# Side chains at the interface of a minibinder and an aldehyde-activating protein

The target was an aldehyde-activating protein from Sphingomonadaceae, possibly a single domain of it.

Target sequence: MDTFEARCPCGSVTLQLEGEPLGQVFCHCDDCQNAHGAAYVPRAIYPVGSVTVAAGATSSWVNRVRTMIICSACGSHLYGEIDGTPFRGVNAGLFPPGKFKPRAHIHTRYAVAPVVDDLPHYRDIPSEHGGTGELIGW

The starting design was a 78-residue helical minibinder: VSYISVSLEELKERLKTIRPTEQEQYPHFLRYARRMIEKIRSAPPPESPEEREEREEKMEFYQTMAENAEIILALIEA

In silico complex, binder last:
Amino acid sequence: MDTFEARCPCGSVTLQLEGEPLGQVFCHCDDCQNAHGAAYVPRAIYPVGSVTVAAGATSSWVNRVRTMIICSACGSHLYGEIDGTPFRGVNAGLFPPGKFKPRAHIHTRYAVAPVVDDLPHYRDIPSEHGGTGELIGW
Amino acid sequence: VSYISVSLEELKERLKTIRPTEQEQYPHFLRYARRMIEKIRSAPPPESPEEREEREEKMEFYQTMAENAEIILALIEA
């Protein structure tokens, strides 16, 4: 079982990540855009038990059915949870180089602007994760 | 194990402001969980006690996910 650490920018929080993520994506949903102040966010989606706060203090805030977990010291976004699901969507911007291996863009119906690359661009969610699997063309 | 970390009353309050796009995700979560349950059931039998325990943990993970999604969908429809 592979493990690695990710740290918030200020160094106060250390996350320990264990095993293979269930998904690695660029998320374009409006909640991600708004919460991060970004056009889209790198997300590594793990089972809840695979993400540990090994050091430092975190705070949280609730956005309807989503809970956002942040570093108490610097406010950097660490991961999010959705009520009723066993997932932690980790901010992969915190990963050491080479650890984040994105496979797709999701929720691209909210995209701020077209993105040109070789990845599939799902309007919402791939069918393998219970979505429609509809792709978009820019 | 439950992935609903708040009281039933607090969950109902959060659901009052759920957006249509968020509601749409719960059928997706349920569908994904059911696909994973079937995938586990159709896999070859475990060959060791360690493999059996891992299989049981994965099964519980997705069964709980499906149960929680069903609870939330029922609350949305009420």

The site on the target included a basic stretch at R64–R66 beside acidic D30 and D31, a largely nonpolar segment from I82 to F87 containing D83, and a loop from I125 to G131. All structures and effects on binding were computed from a prediction of the interface, and none was measured.

## 1. E22R and Y32F

Relative to the starting design, E22R with Y32F weakened the predicted interaction. In the binder's second helix, E22 had formed salt bridges with target R64 and R66. Arginine paired with target D31 instead but brought positive charge near R66, probably a poor exchange. Binder F32 kept target H129 and gained E128 but lost F87, so either substitution could have contributed.

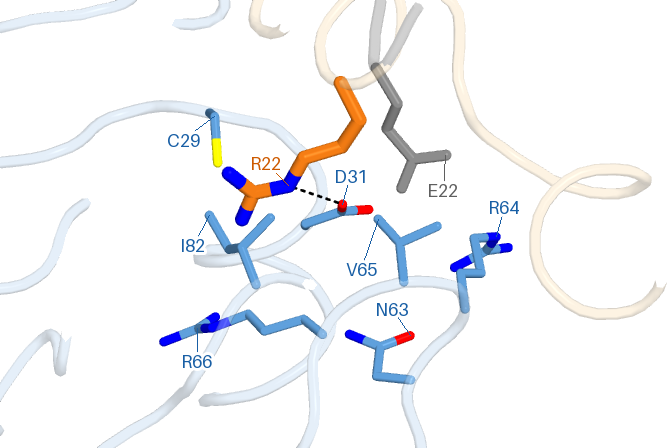
E22R near target D31, R64 and R66, with the old side chain gray, the new one orange and target residues blue. Each close-up shows one of several predicted models, with close polar atoms joined by dashes; the text goes by what most predictions agree on, which may be fewer bonds.

## 2. E24L and F61Y

For predicted binding, E24L with F61Y was very harmful. Binder E24 had paired with target R109, while F61, in the third helix, had rested against target P47, P86 and F87. Removing a charge and adding a hydroxyl at a nonpolar patch were both plausible costs, but the mutant could not be placed reliably.

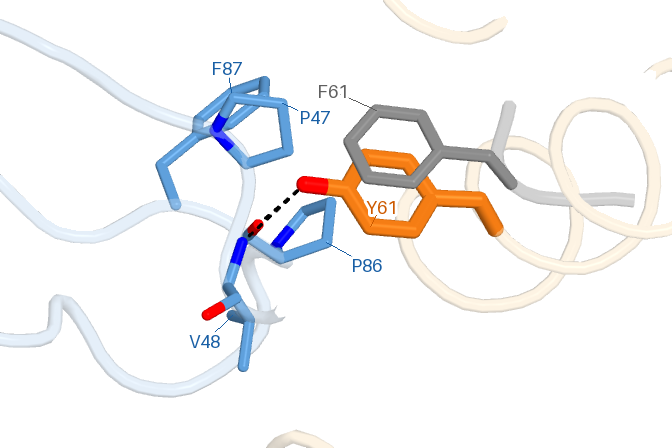
F61Y beside target P47, P86 and F87.

## 3. E22A and Y26A

If tested, E22A with Y26A would be expected to fall far behind the starting design. Alanine could supply neither binder E22's salt bridges nor binder Y26's hydrogen bond to the backbone of target D83. No dependable bound arrangement emerged to separate these losses.

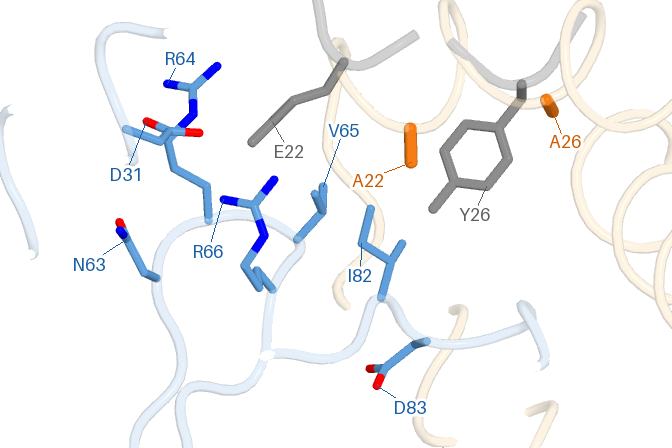
E22A and Y26A near target R64, R66 and D83.

## 4. R14K and F61H

R14K with F61H made the modelled interaction much weaker. In the binder's first helix, R14 had touched target V62 and paired with D83. Lysine kept the charge without the broad guanidinium group, and histidine put a smaller, more polar ring at binder position 61. Either might have fitted poorly, although the mutant's placement was too uncertain to tell.

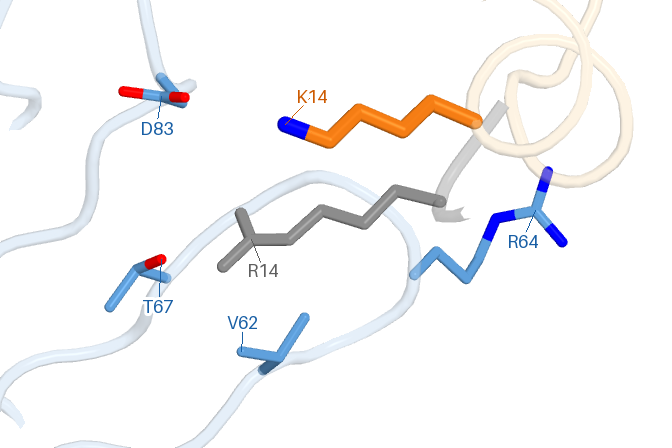
R14K near target V62 and D83.

## 5. E22Y and H28M

The pair E22Y and H28M was predicted to be strongly detrimental. Binder Y22 hydrogen-bonded to target D31 and R66, but the salt bridges disappeared, as did binder Q25's bond to R66. Binder M28 retained target G130 and G131 and added I125. Neutral contacts apparently did not replace glutamate's charge, though methionine's share was unknown.

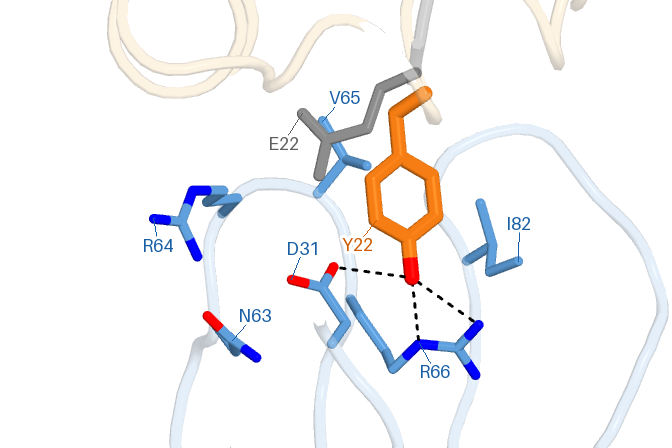
E22Y among target D31, R64 and R66.

## 6. I18L and E24L

I18L with E24L was expected to trail the starting design by a wide margin. In the loop after the binder's first helix, L18 only grazed target V65, which isoleucine had contacted firmly. Binder L24 lost the salt bridge to target R109. The whole binder shifted, and its R19 and E22 lost contacts too, suggesting that one or both original residues helped position it.

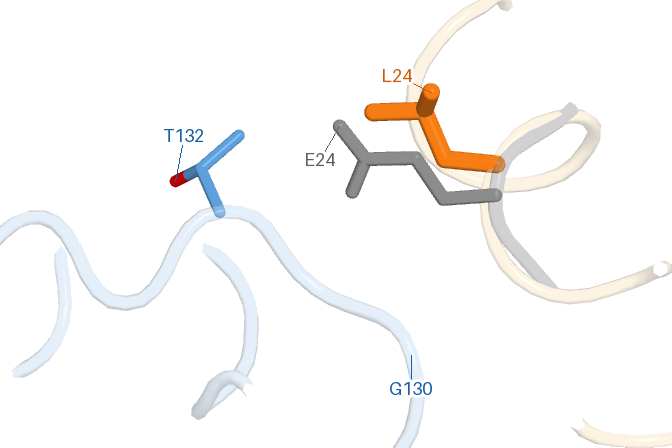
E24L near target G130 and T132, with the old binder laid onto the new pose.

## 7. S5K and N68S

S5K with N68S strengthened the predicted interaction. Binder loop position 5 had no lasting target contact before or after. In the third helix, S68 met target G84 as asparagine had, and elsewhere binder T17 gained contact with target R64. A smaller side chain may have suited the close approach to glycine, but neither substitution was isolated. Both were carried forward in the best design so far.

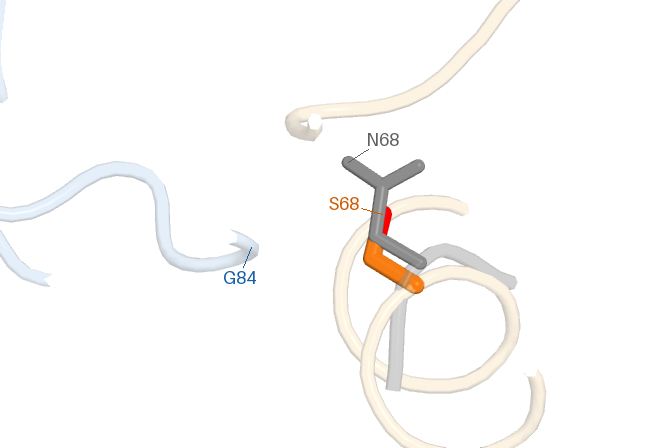
N68S beside target G84.

## 8. I4Q and L11H

In the prediction, I4Q with L11H did substantial harm to binding. Binder position 4 lost its faint contact with target G84, while H11, in the first helix, still lay against target D83. These contacts explained little; replacing hydrophobic residues with polar ones may have disturbed the binder's own packing.

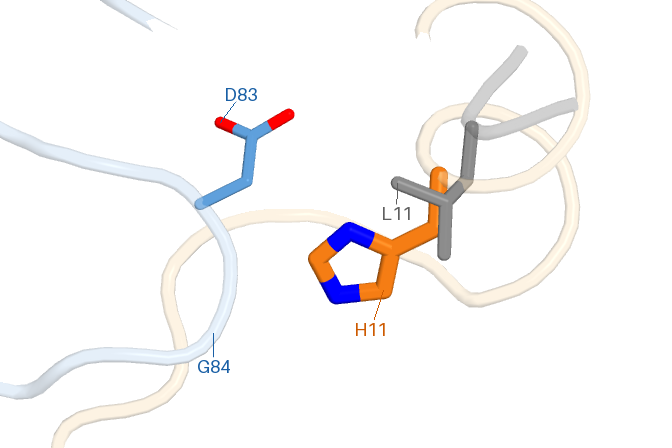
L11H near target D83 and G84.

## 9. L11M and Q25K

L11M with Q25K would be expected to come out behind the best design so far. Binder M11 preserved the contact with target D83. Binder K25 exchanged glutamine's hydrogen bond to target R66 for one to H107 and placed a positive charge near R66. Repulsion was a plausible cause, although methionine could also have contributed.

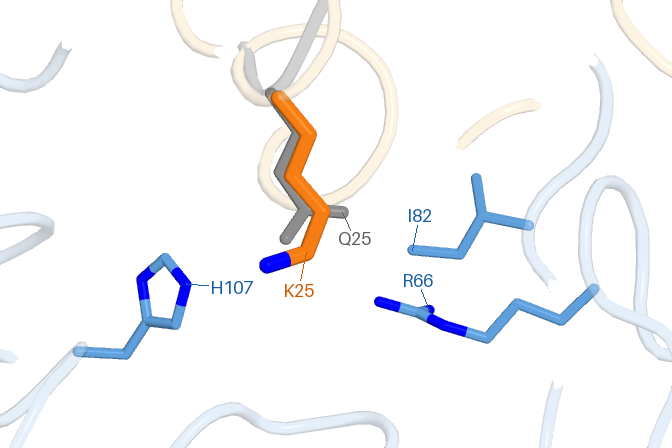
Q25K near target R66 and H107.

## 10. R31F and Y32A

R31F with Y32A weakened the computed interaction. Binder F31 lay against target H129 and G130 but could not reproduce arginine's hydrogen bond to the G130 backbone. Binder A32 lost target F87 and scarcely reached H129. The new ring apparently did not compensate for these losses along the second helix.

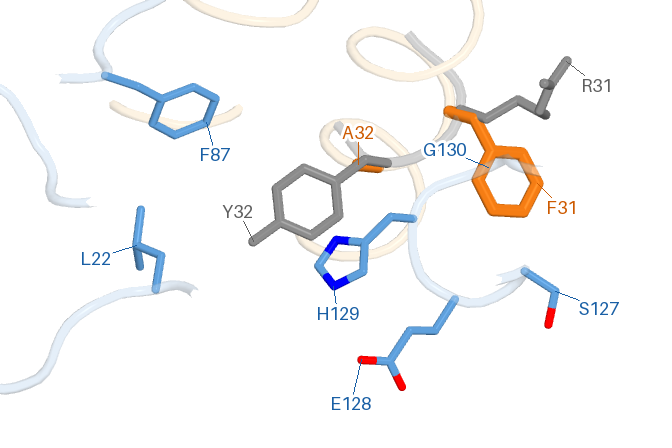
R31F and Y32A near target F87, H129 and G130.

## 11. Y26F

Y26F alone was very harmful to predicted binding. Binder F26 rested against target I82, but the hydrogen bond to the D83 backbone was gone. Binder Q25 also lost its bond to target R66, while binder K5 gained a salt bridge with target E81. Because only a hydroxyl had been removed, its backbone bond was probably an important anchor.

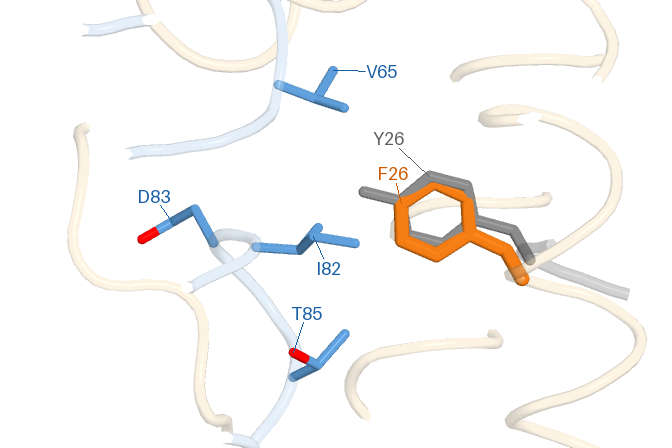
Y26F near target I82 and D83.

## 12. R19S and Q25M

R19S with Q25M was expected to finish level with the best design so far. Binder loop residue 19 lost its salt bridges to target D30 and D31, but also its like-charge proximity to R64, and these effects may have offset each other. Binder M25 traded the hydrogen bond to target R66 for nonpolar contact with I82. Neither substitution was kept.

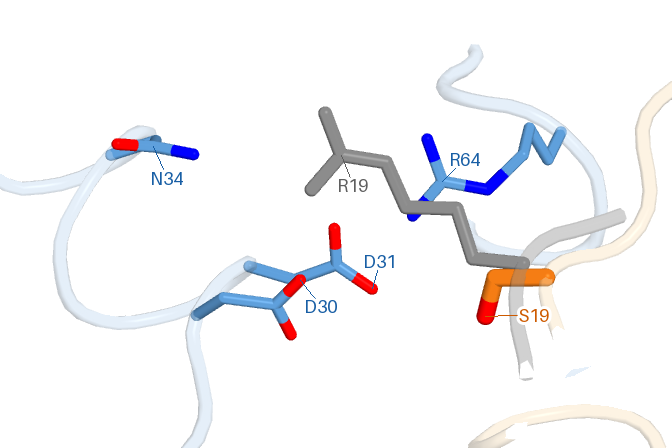
R19S near target D30, D31 and R64.

## 13. L15Q

L15Q greatly weakened the predicted interaction. Both leucine and glutamine, in the binder's first helix, only brushed target V65, so direct contacts did not explain the size of the loss. Leucine may have supported the binder's hydrophobic core.

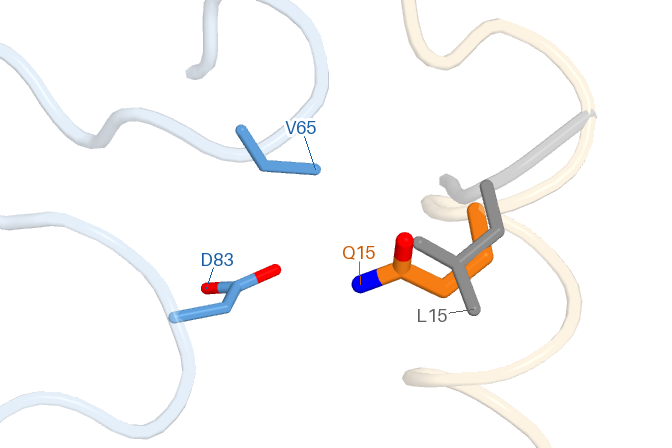
L15Q near target V65 and D83.

## 14. P44G

For modelled binding, P44G was inconsequential and was not retained. Neither residue in this binder loop made persistent contact with the target, so any added flexibility probably lay too far from the interface to matter.

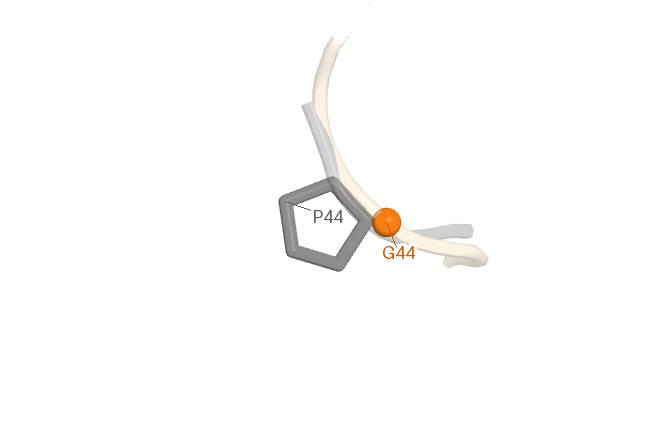
P44G, with no target residue close enough to be drawn.

## 15. R19S and H28S

If tested, R19S with H28S should roughly match the best design so far, according to the prediction. Binder S19 replaced its salt bridges with a hydrogen bond to target D31. Binder S28 lost target G131 but stayed against I125 and G130, bonding to the latter's backbone. The new hydrogen bonds may have balanced the losses, and the pair was not kept.

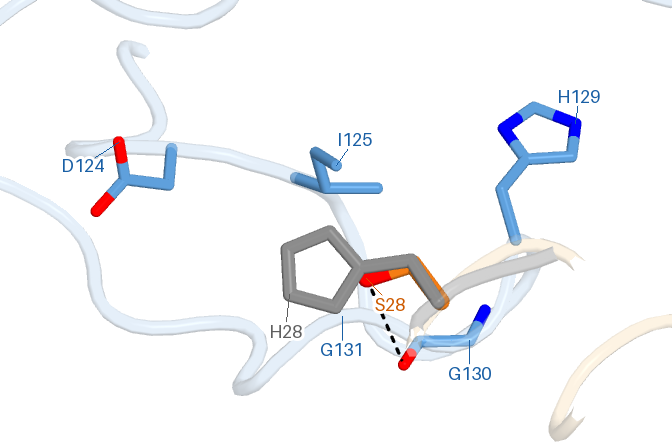
H28S near target I125, G130 and G131.

## 16. T17E

T17E left the predicted interaction neither stronger nor weaker and was not adopted. In the binder's first helix, glutamate touched target R64 as threonine had, without forming a salt bridge. An opposite charge nearby was apparently not enough.

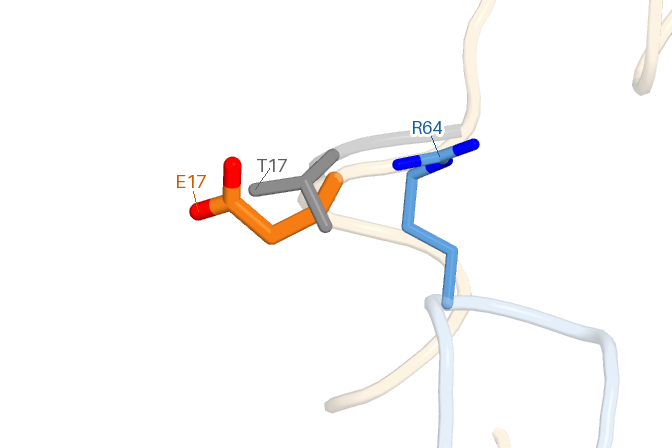
T17E beside target R64.

## 17. R35Y

R35Y made little difference to computed binding. In the binder's second helix, arginine had hydrogen-bonded to the target S127 backbone and touched E128, whereas tyrosine held no stable contact. Those interactions seemed dispensable, although binder T21 gained a possibly compensating bond to target Y110. Arginine was retained.

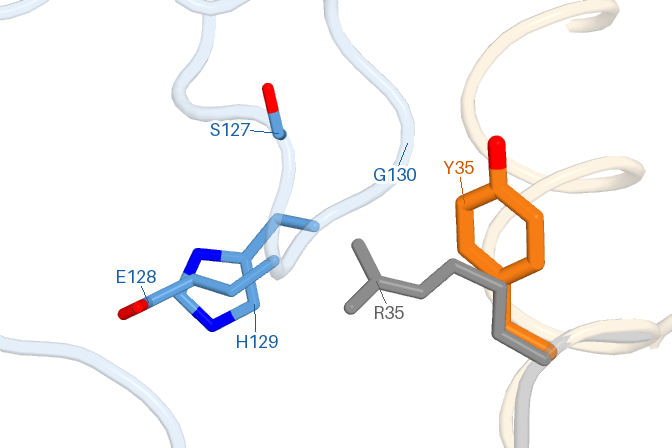
R35Y near target S127 and E128.

## 18. A69V

A69V was expected to come out ahead of the best design so far, and it was kept. In the binder's third helix, alanine had made no regular target contact. Valine lightly touched target G84, and binder I72 gained contact with target D83. The extra bulk may have settled the helix against this loop.

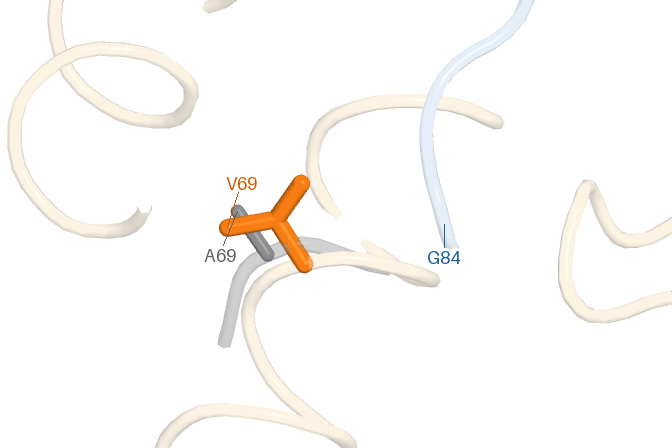
A69V near target G84.

## What the target wanted from a binder

The best design overall carried S5K, N68S and A69V. Its interface was modelled with confidence, and its predicted binding was far better than that of the starting design.

Final sequence: VSYIKVSLEELKERLKTIRPTEQEQYPHFLRYARRMIEKIRSAPPPESPEEREEREEKMEFYQTMAESVEIILALIEA

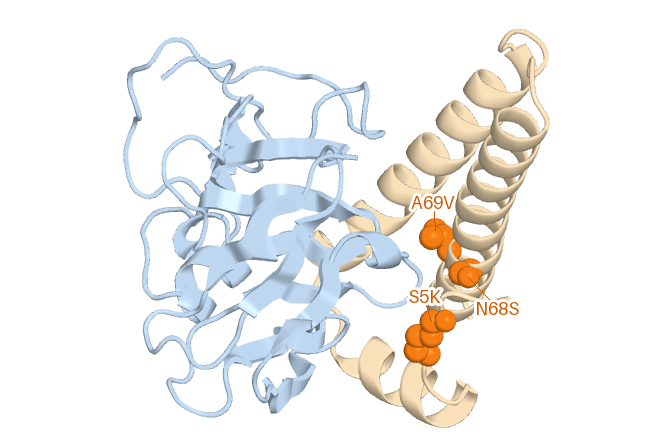
The final complex, with the target pale blue, the binder pale orange and side chains that differ from the start as orange spheres.

The predictions favored a binder that enclosed the target's I82–F87 segment. The clearest requirements were tyrosine at binder position 26, bonding to the target D83 backbone, and leucine rather than glutamine at position 15, probably for internal support. Binder Y3, F29, F61 and M65 supplied aromatic and nonpolar contacts, R14 paired with target D83, and modest side chains at 68 and 69 suited the approach to target G84.

Paired substitutions suggested, less certainly, keeping glutamates at binder positions 22 and 24 opposite target R64, R66 and R109, along with hydrophobic L11 and I18 and aromatic Y32. Binder positions 17, 19, 28, 35 and 44 tolerated some change. The predictions argued against positive charge near target R66, more polar rings at binder position 61 and, most directly, removal of the binder's Y26 hydroxyl.